# Reading a minibinder interface, one mutant at a time

The starting design is an 86-residue helical minibinder against a DUF4833 domain-containing protein from Flavobacteriales.

Target sequence: MNRILLFLLLSFNVLMAQEGYPKPKITEDLLFYIQHSSNHNTFVYEWSGDKSDPIDVFRINYEDKVQKEELTGIQRKFAYGVSYTNASKTQFSLAASKKSILHIKTDGDKRWVEITTSKHKIKIDHIFIKLQSKSNGINAKAEYILVYGKNQNNKSIVEKIIL

Starting design: MDEMREILRKLGHSEDEILDFDLFLEFGGDVYDDESMRKLMLEVIEDQAKKGNFKSPEEVERLVKEFVKAFRRWRRRRRRRRRRRQ

A model of the two together, with the target as the first chain:
Amino acid sequence: MNRILLFLLLSFNVLMAQEGYPKPKITEDLLFYIQHSSNHNTFVYEWSGDKSDPIDVFRINYEDKVQKEELTGIQRKFAYGVSYTNASKTQFSLAASKKSILHIKTDGDKRWVEITTSKHKIKIDHIFIKLQSKSNGINAKAEYILVYGKNQNNKSIVEKIIL
Amino acid sequence: MDEMREILRKLGHSEDEILDFDLFLEFGGDVYDDESMRKLMLEVIEDQAKKGNFKSPEEVERLVKEFVKAFRRWRRRRRRRRRRRQ
Repeated sequence: MNRILLFLLLSFNVLMAQEGYPKPKITEDLLFYIQHSSNHNTFVYEWSGDKSDPIDVFRINYEDKVQKEELTGIQRKFAYGVSYTNASKTQFSLAASKKSILHIKTDGDKRWVEITTSKHKIKIDHIFIKLQSKSNGINAKAEYILVYGKNQNNKSIVEKIIL
Repeated sequence: MDEMREILRKLGHSEDEILDFDLFLEFGGDVYDDESMRKLMLEVIEDQAKKGNFKSPEEVERLVKEFVKAFRRWRRRRRRRRRRRQ
């Protein structure tokens, strides 16, 4: 293996991490997060510890700090806010997608969120939304969604959903 | 659609917020009825007022009415496109 090529590959990975989206701290309370291609906001979903409102959602940006910022009214009401769909509050949808039901799962002290797609049941790590490049317009359109997570065999997968 | 965005700008929303509203429209906004949209917009306007972006009650009523009217037109066109694909 060429040592110069290996060094360049390692340097490239470090640069991509420095220029990438902010990632939340990995804690026992982290459920998943959402990013999209048009800005460097990350929307983080955590177990709140409050059974009356079990999911806490907040925003972080590209300073790579665990500095929580509240969602704006539009972000909460129209996009990233949580709407619980059952009495036990173990099922919810996102404000942007009421048709997609997400499930909070528990095993002892471990908690995670699952989505069932046409292809897989996925323990979600994060979701990335690819927006189409604009060509003089101001309209954002989603080109596809990537769901990163683990399948039922605990294997890491990425499912691409074309819209 | 452009009319809804211009109303959001008049209410003081950033381009990032308008982008997030576009995602709402893309992912399923057409399942909302007019009254639900009206209530959501009133809540958003209340949040803007907390940030110092005050509008008179008359202007709020006019902007919300115009917004819901534009949303209804957008929803009808989107539902027609879905039926044609069937």

The binder's second helix lies across target helix, strand and loop residues, while its third packs against the target's Ile74, Lys77 and Phe78. All structures and binding outcomes here are predictions from scoring modelled interfaces, not measurements.

Every mutation is in the binder, and each mutant is built on and compared with the template, the best design so far.

## 1. Asp16Arg + Leu23Lys

Q: How does Asp16Arg + Leu23Lys fare in the second helix?

A: It is far inferior by the score. Asp16 hydrogen-bonded to target Asn39, and Leu23 packed against target Ile129. The mutant cannot be placed reliably, so its contacts are unknown. Positive charge may suit neither site, but the two effects cannot be separated.

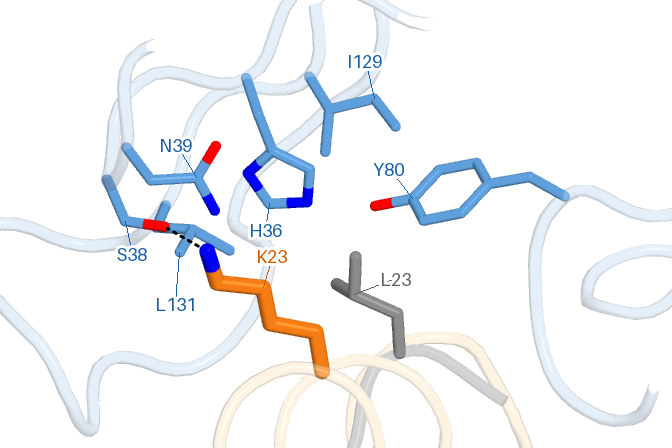
Leu23Lys near target Tyr80, Ile129 and Leu131, with the old side chain gray, the new one orange and target residues blue. These views use one predicted model apiece and draw its polar contacts as dashes; the description keeps to bonds found in a majority of the models.

## 2. Phe21Leu

Q: What does Phe21Leu do in the same helix?

A: The modelled interface deteriorates sharply. Phe21 rested against target Phe78, and with leucine no dependable binding mode emerges. Being hydrophobic seems insufficient here: the ring's size or flat face probably matters.

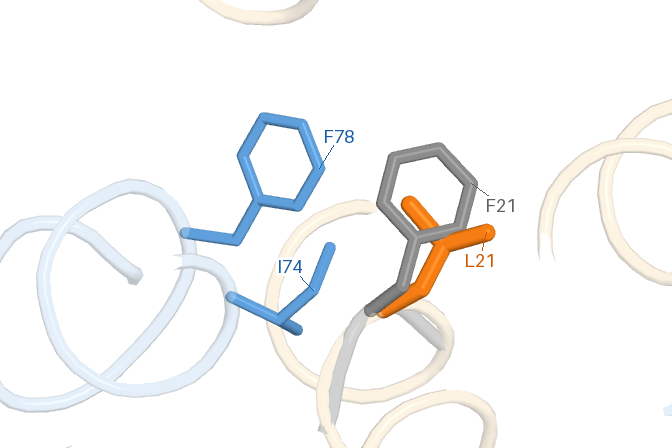
Phe21Leu with target Ile74 and Phe78.

## 3. Glu17Lys

Q: What follows from the charge reversal Glu17Lys?

A: By the score, the mutant is greatly inferior. Glu17 hydrogen-bonded to target Thr72 and packed against Thr72 and Ile74. Lysine cannot accept a hydrogen bond as a carboxylate does, which may explain why the docking becomes uncertain.

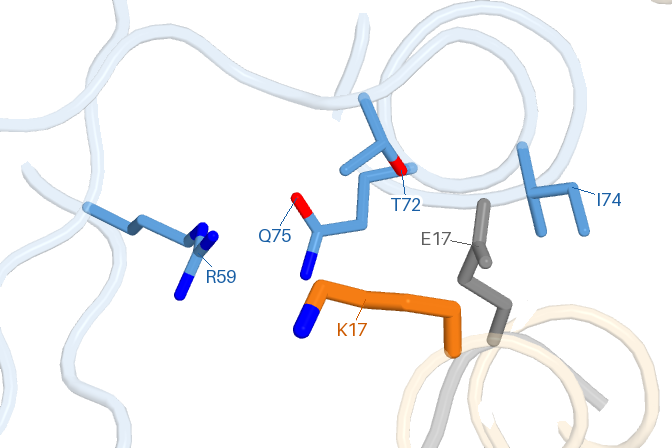
Glu17Lys with target Arg59, Thr72, Ile74 and Gln75.

## 4. Leu23Tyr

Q: How does Leu23Tyr compare?

A: It brings a large deterioration in the modelled interface, with no convincing placement. Leucine offered target Ile129 a compact, nonpolar partner. Tyrosine is bulkier and carries a hydroxyl, and either feature could be hard to accommodate.

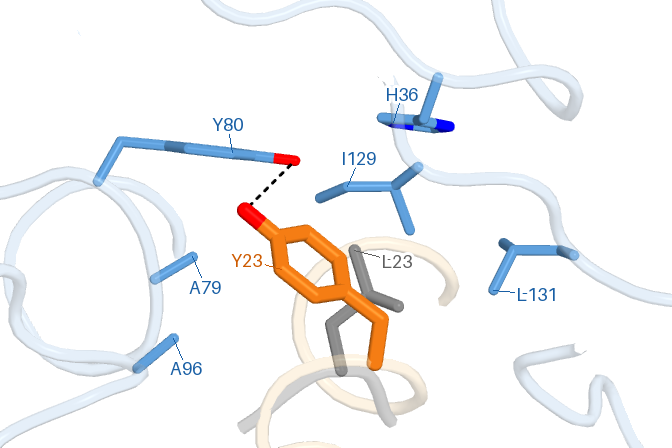
Leu23Tyr with target Tyr80, Ala96, Ile129 and Leu131.

## 5. Leu23Glu + Glu26Pro

Q: And Leu23Glu + Glu26Pro?

A: This pair is far inferior by the score. Leu23 and Glu26 packed against target Ile129 and Lys141 respectively, and the mutant has no trustworthy arrangement. Glutamate would bring charge to a hydrophobic contact, while proline could disrupt the second helix. Either might be responsible.

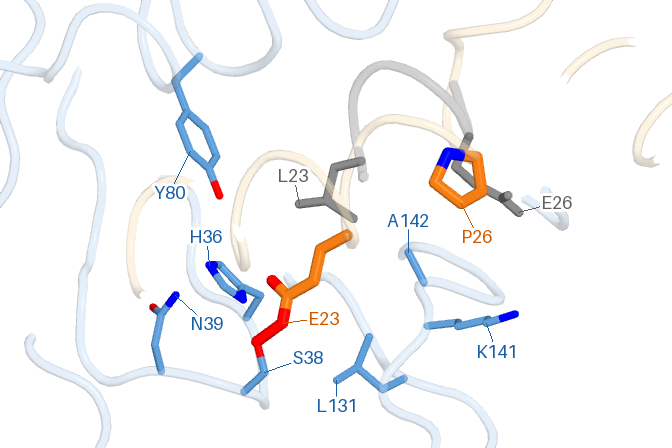
Leu23Glu + Glu26Pro with target Tyr80, Leu131, Lys141 and Ala142.

## 6. Leu19Gln + Arg82Val

Q: What comes of Leu19Gln + Arg82Val, in the second and fourth helices?

A: The score is essentially unchanged. Leu19 packed against target Ser38 and Leu131; glutamine keeps the Leu131 contact and hydrogen-bonds to Ser38. Valine removes Arg82's positive charge from beside target Lys99 and makes no lasting contact. Position 19 apparently tolerates a polar amide, though opposing effects could cancel. The template stays.

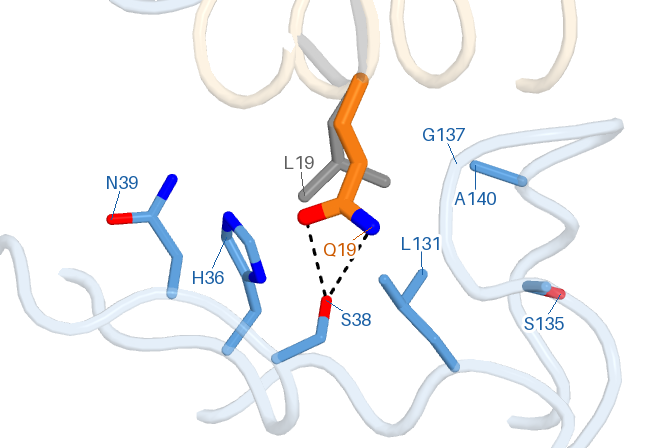
Leu19Gln with target Ser38, Asn39 and Leu131.

## 7. Leu8Asp

Q: How does the first helix respond to Leu8Asp?

A: The modelled interface deteriorates severely, and the binder's position becomes uncertain. Leu8 packed against target Ile74. Short, charged aspartate is a poor substitute for that hydrophobic surface and may also destabilize the helix.

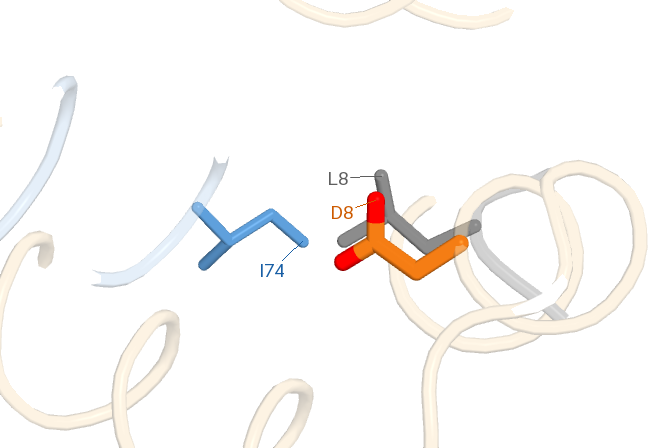
Leu8Asp with target Ile74.

## 8. Glu17Met + Asp22Glu

Q: Where does Glu17Met + Asp22Glu stand?

A: It is much inferior by the score, and no reliable complex emerges. Methionine lacks the carboxylate that bonded Glu17 to target Thr72, while glutamate lengthens a side chain that bonded to the backbone of target Ala140. The first loss echoes Glu17Lys, but neither mutation is isolated.

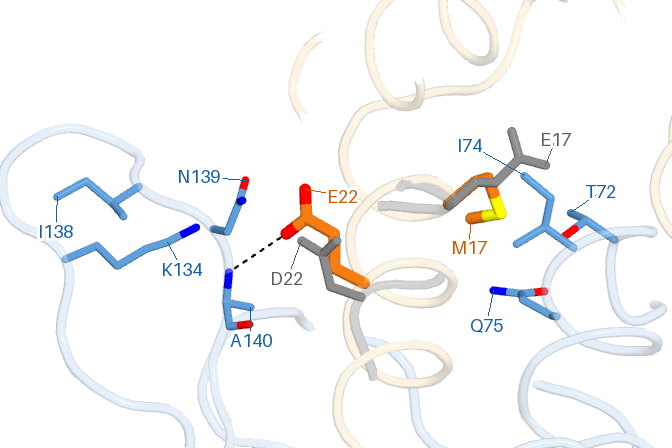
Glu17Met + Asp22Glu with target Thr72, Ile74, Asn139 and Ala140.

## 9. Glu61Arg

Q: What about Glu61Arg in the fourth helix?

A: The modelled interface improves, and this mutant becomes the template. Neither side chain touches the target consistently, so contacts do not explain the gain. An indirect effect on the binder's fold or overall charge is possible.

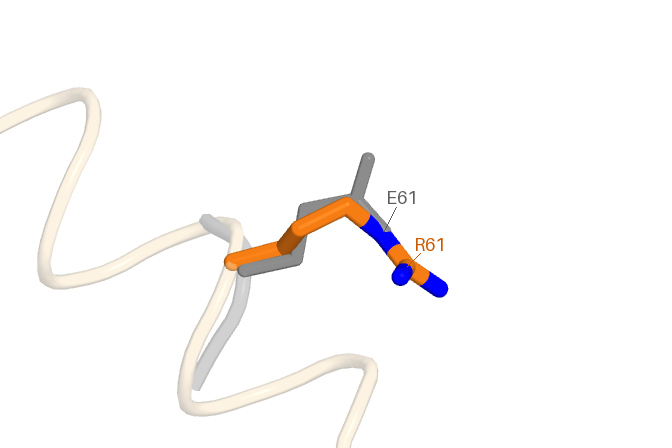
Glu61Arg, with no target residue near enough to draw.

## 10. Leu19Ile + Asp22Asn

Q: What happens with Leu19Ile + Asp22Asn?

A: The mutant is superior by the score, and both mutations are carried forward. Position 19 trades packing on target Leu131 for Gly137. Asp22 packed against target Asn139 and Ala140 and bonded to the Ala140 backbone; Asn22 bonds to the backbones of both Ile138 and Ala140. An amide can donate as well as accept hydrogen bonds, which may suit this loop.

Binder Leu23 and Val44 also pick up target Ile129 and Gly73 respectively, while binder Phe27 loses Ala142. The credit belongs to the pair.

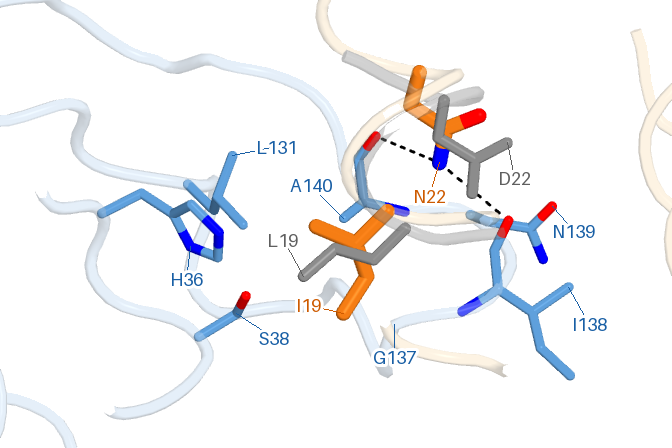
Leu19Ile + Asp22Asn with target Leu131, Gly137, Ile138 and Ala140.

## 11. Asp47Phe

Q: What is the effect of Asp47Phe in the third helix?

A: The modelled interface holds about level, so the template stands. A salt bridge to target Arg76 gives way to packing on Thr72 and Gly73, and binder Ile19 gains target Ser38. The new packing may offset the lost charge pair.

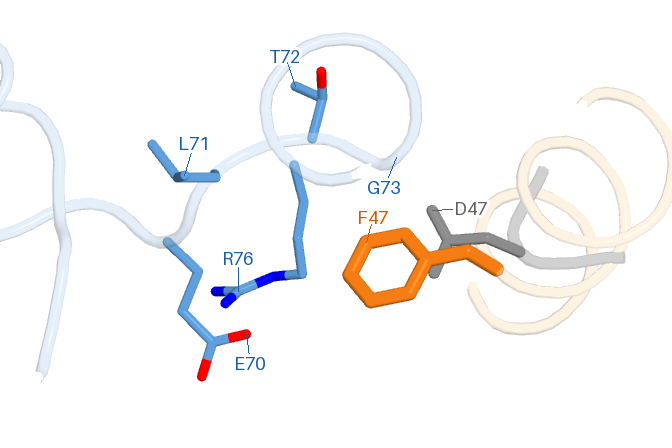
Asp47Phe with target Thr72, Gly73 and Arg76.

## 12. Glu26Ser

Q: How does Glu26Ser fare in the second helix?

A: The modelled interface improves, giving a new template. Glu26 packed against target Lys141 and Ala142, whereas serine hydrogen-bonds to the Ala142 backbone. A short hydroxyl side chain seems to fit this loop better than a long acid. Binder Ile19 also meets target Ser38, but it did so in the previous mutant without a net gain.

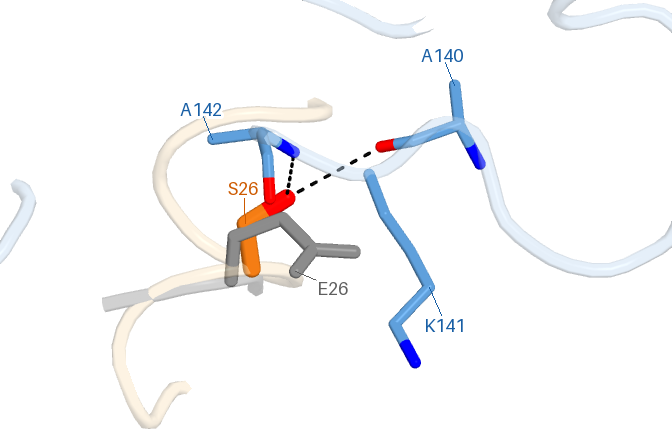
Glu26Ser with target Ala140, Lys141 and Ala142.

## 13. Ile19Arg + Asn22Pro

Q: What does Ile19Arg + Asn22Pro yield?

A: A mutant far inferior by the score. Ile19 packed against target Ser38, but arginine only grazes Asn39 and Ala140. Proline keeps Asn22's packing on Ala140, yet cannot donate hydrogen bonds and may distort the helix.

Binder Asp16 swaps its bond to target Asn39 for a salt bridge with Arg59, binder Tyr32 loses target Lys98, and binder Leu8 gains target Ile74. This suggests a shifted fit, which either mutation could cause.

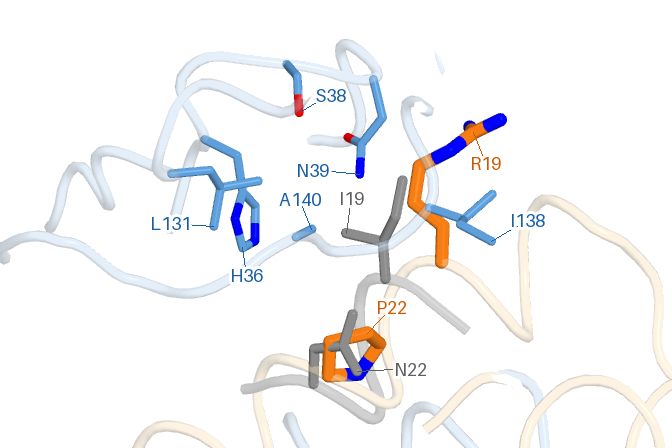
Ile19Arg + Asn22Pro with target Ser38, Asn39 and Ala140.

## 14. His13Leu

Q: What about His13Leu, in the loop before the second helix?

A: The modelled interface deteriorates greatly. Both side chains pack against target Ile74, but the binder's Asn22, Tyr32 and Met41 lose the target's Ala140, Lys98 and Phe78, respectively. Histidine may shape the loop in a way that positions the helices.

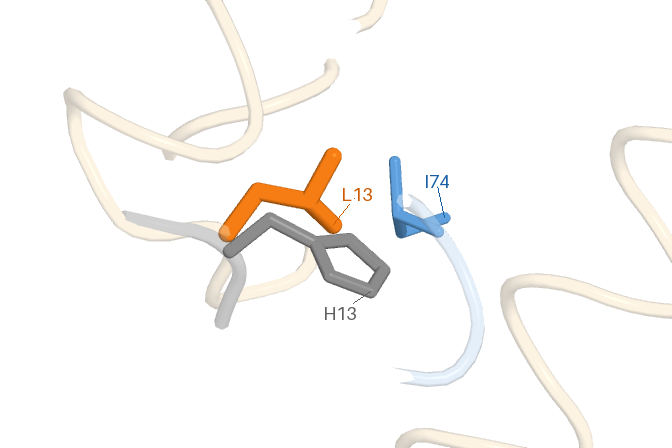
His13Leu with target Ile74.

## 15. Val31Asp

Q: How does Val31Asp compare, in the loop after that helix?

A: The score hardly moves, and the template is kept. Valine had no regular target contact, whereas aspartate forms a salt bridge with target Lys99. Binder Arg81, however, comes near target Lys141, and repulsion between them may cancel any benefit.

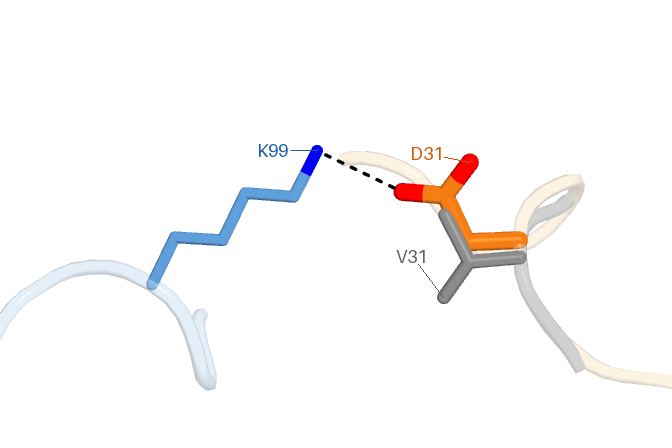
Val31Asp with target Lys99.

## 16. Asp2Glu

Q: What does Asp2Glu do at the start of the first helix?

A: It is neither superior nor inferior by the score, and is not kept. Aspartate brushed target Gly137, and glutamate brushes Ile138. Such marginal contact probably makes side-chain length unimportant.

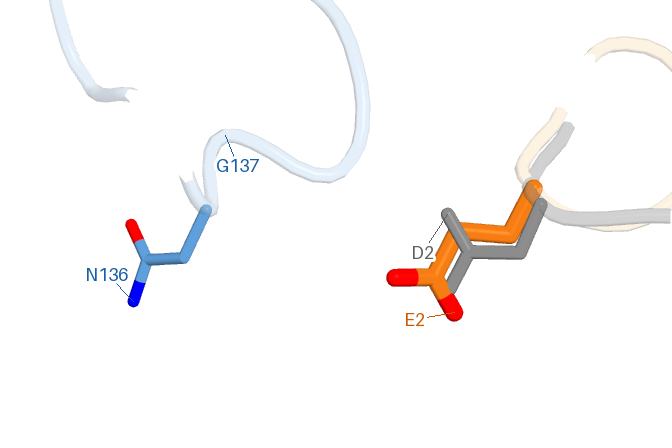
Asp2Glu with target Asn136 and Gly137.

## What the target wants

The best design carries Leu19Ile + Asp22Asn + Glu26Ser + Glu61Arg. It is far superior to the start by the score, and its interface is predicted with confidence.

Final design: MDEMREILRKLGHSEDEIIDFNLFLSFGGDVYDDESMRKLMLEVIEDQAKKGNFKSPEEVRRLVKEFVKAFRRWRRRRRRRRRRRQ

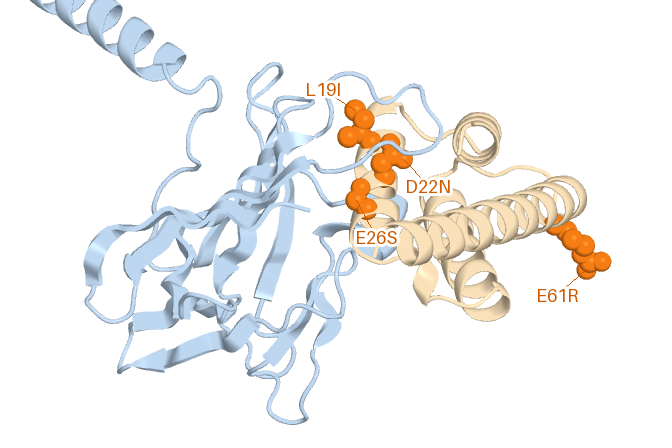
The final complex, with the target pale blue, the binder pale orange and side chains that differ from the start as orange spheres.

The predictions favor hydrophobic cover for the target's helix. Binder Phe21, Phe24, Met37, Leu40, Met41 and Val44 gather around target Phe78, and position 21 prefers its ring to leucine. Near target Ile74, the binder does best keeping Leu8, His13 and Glu17, which also bonds to target Thr72. Binder position 23 favors a compact nonpolar side chain against target Tyr80, Ile129 and Leu131.

Along the target loop from Gly137 to Ala142, the models favor small, neutral polar side chains: Ser26, and Asn22 together with Ile19. Binder Asp20's hydrogen bonds, Phe27's packing and Glu43's salt bridge also line the final interface, though none was tested.

The predictions argue against aspartate at binder position 8, leucine at 13, lysine at 17 and tyrosine at 23. Charge at 23 and proline in the second helix also look risky, but appeared only in paired mutations. Swapping or adding peripheral contacts at 47 or 31 brings no predicted gain.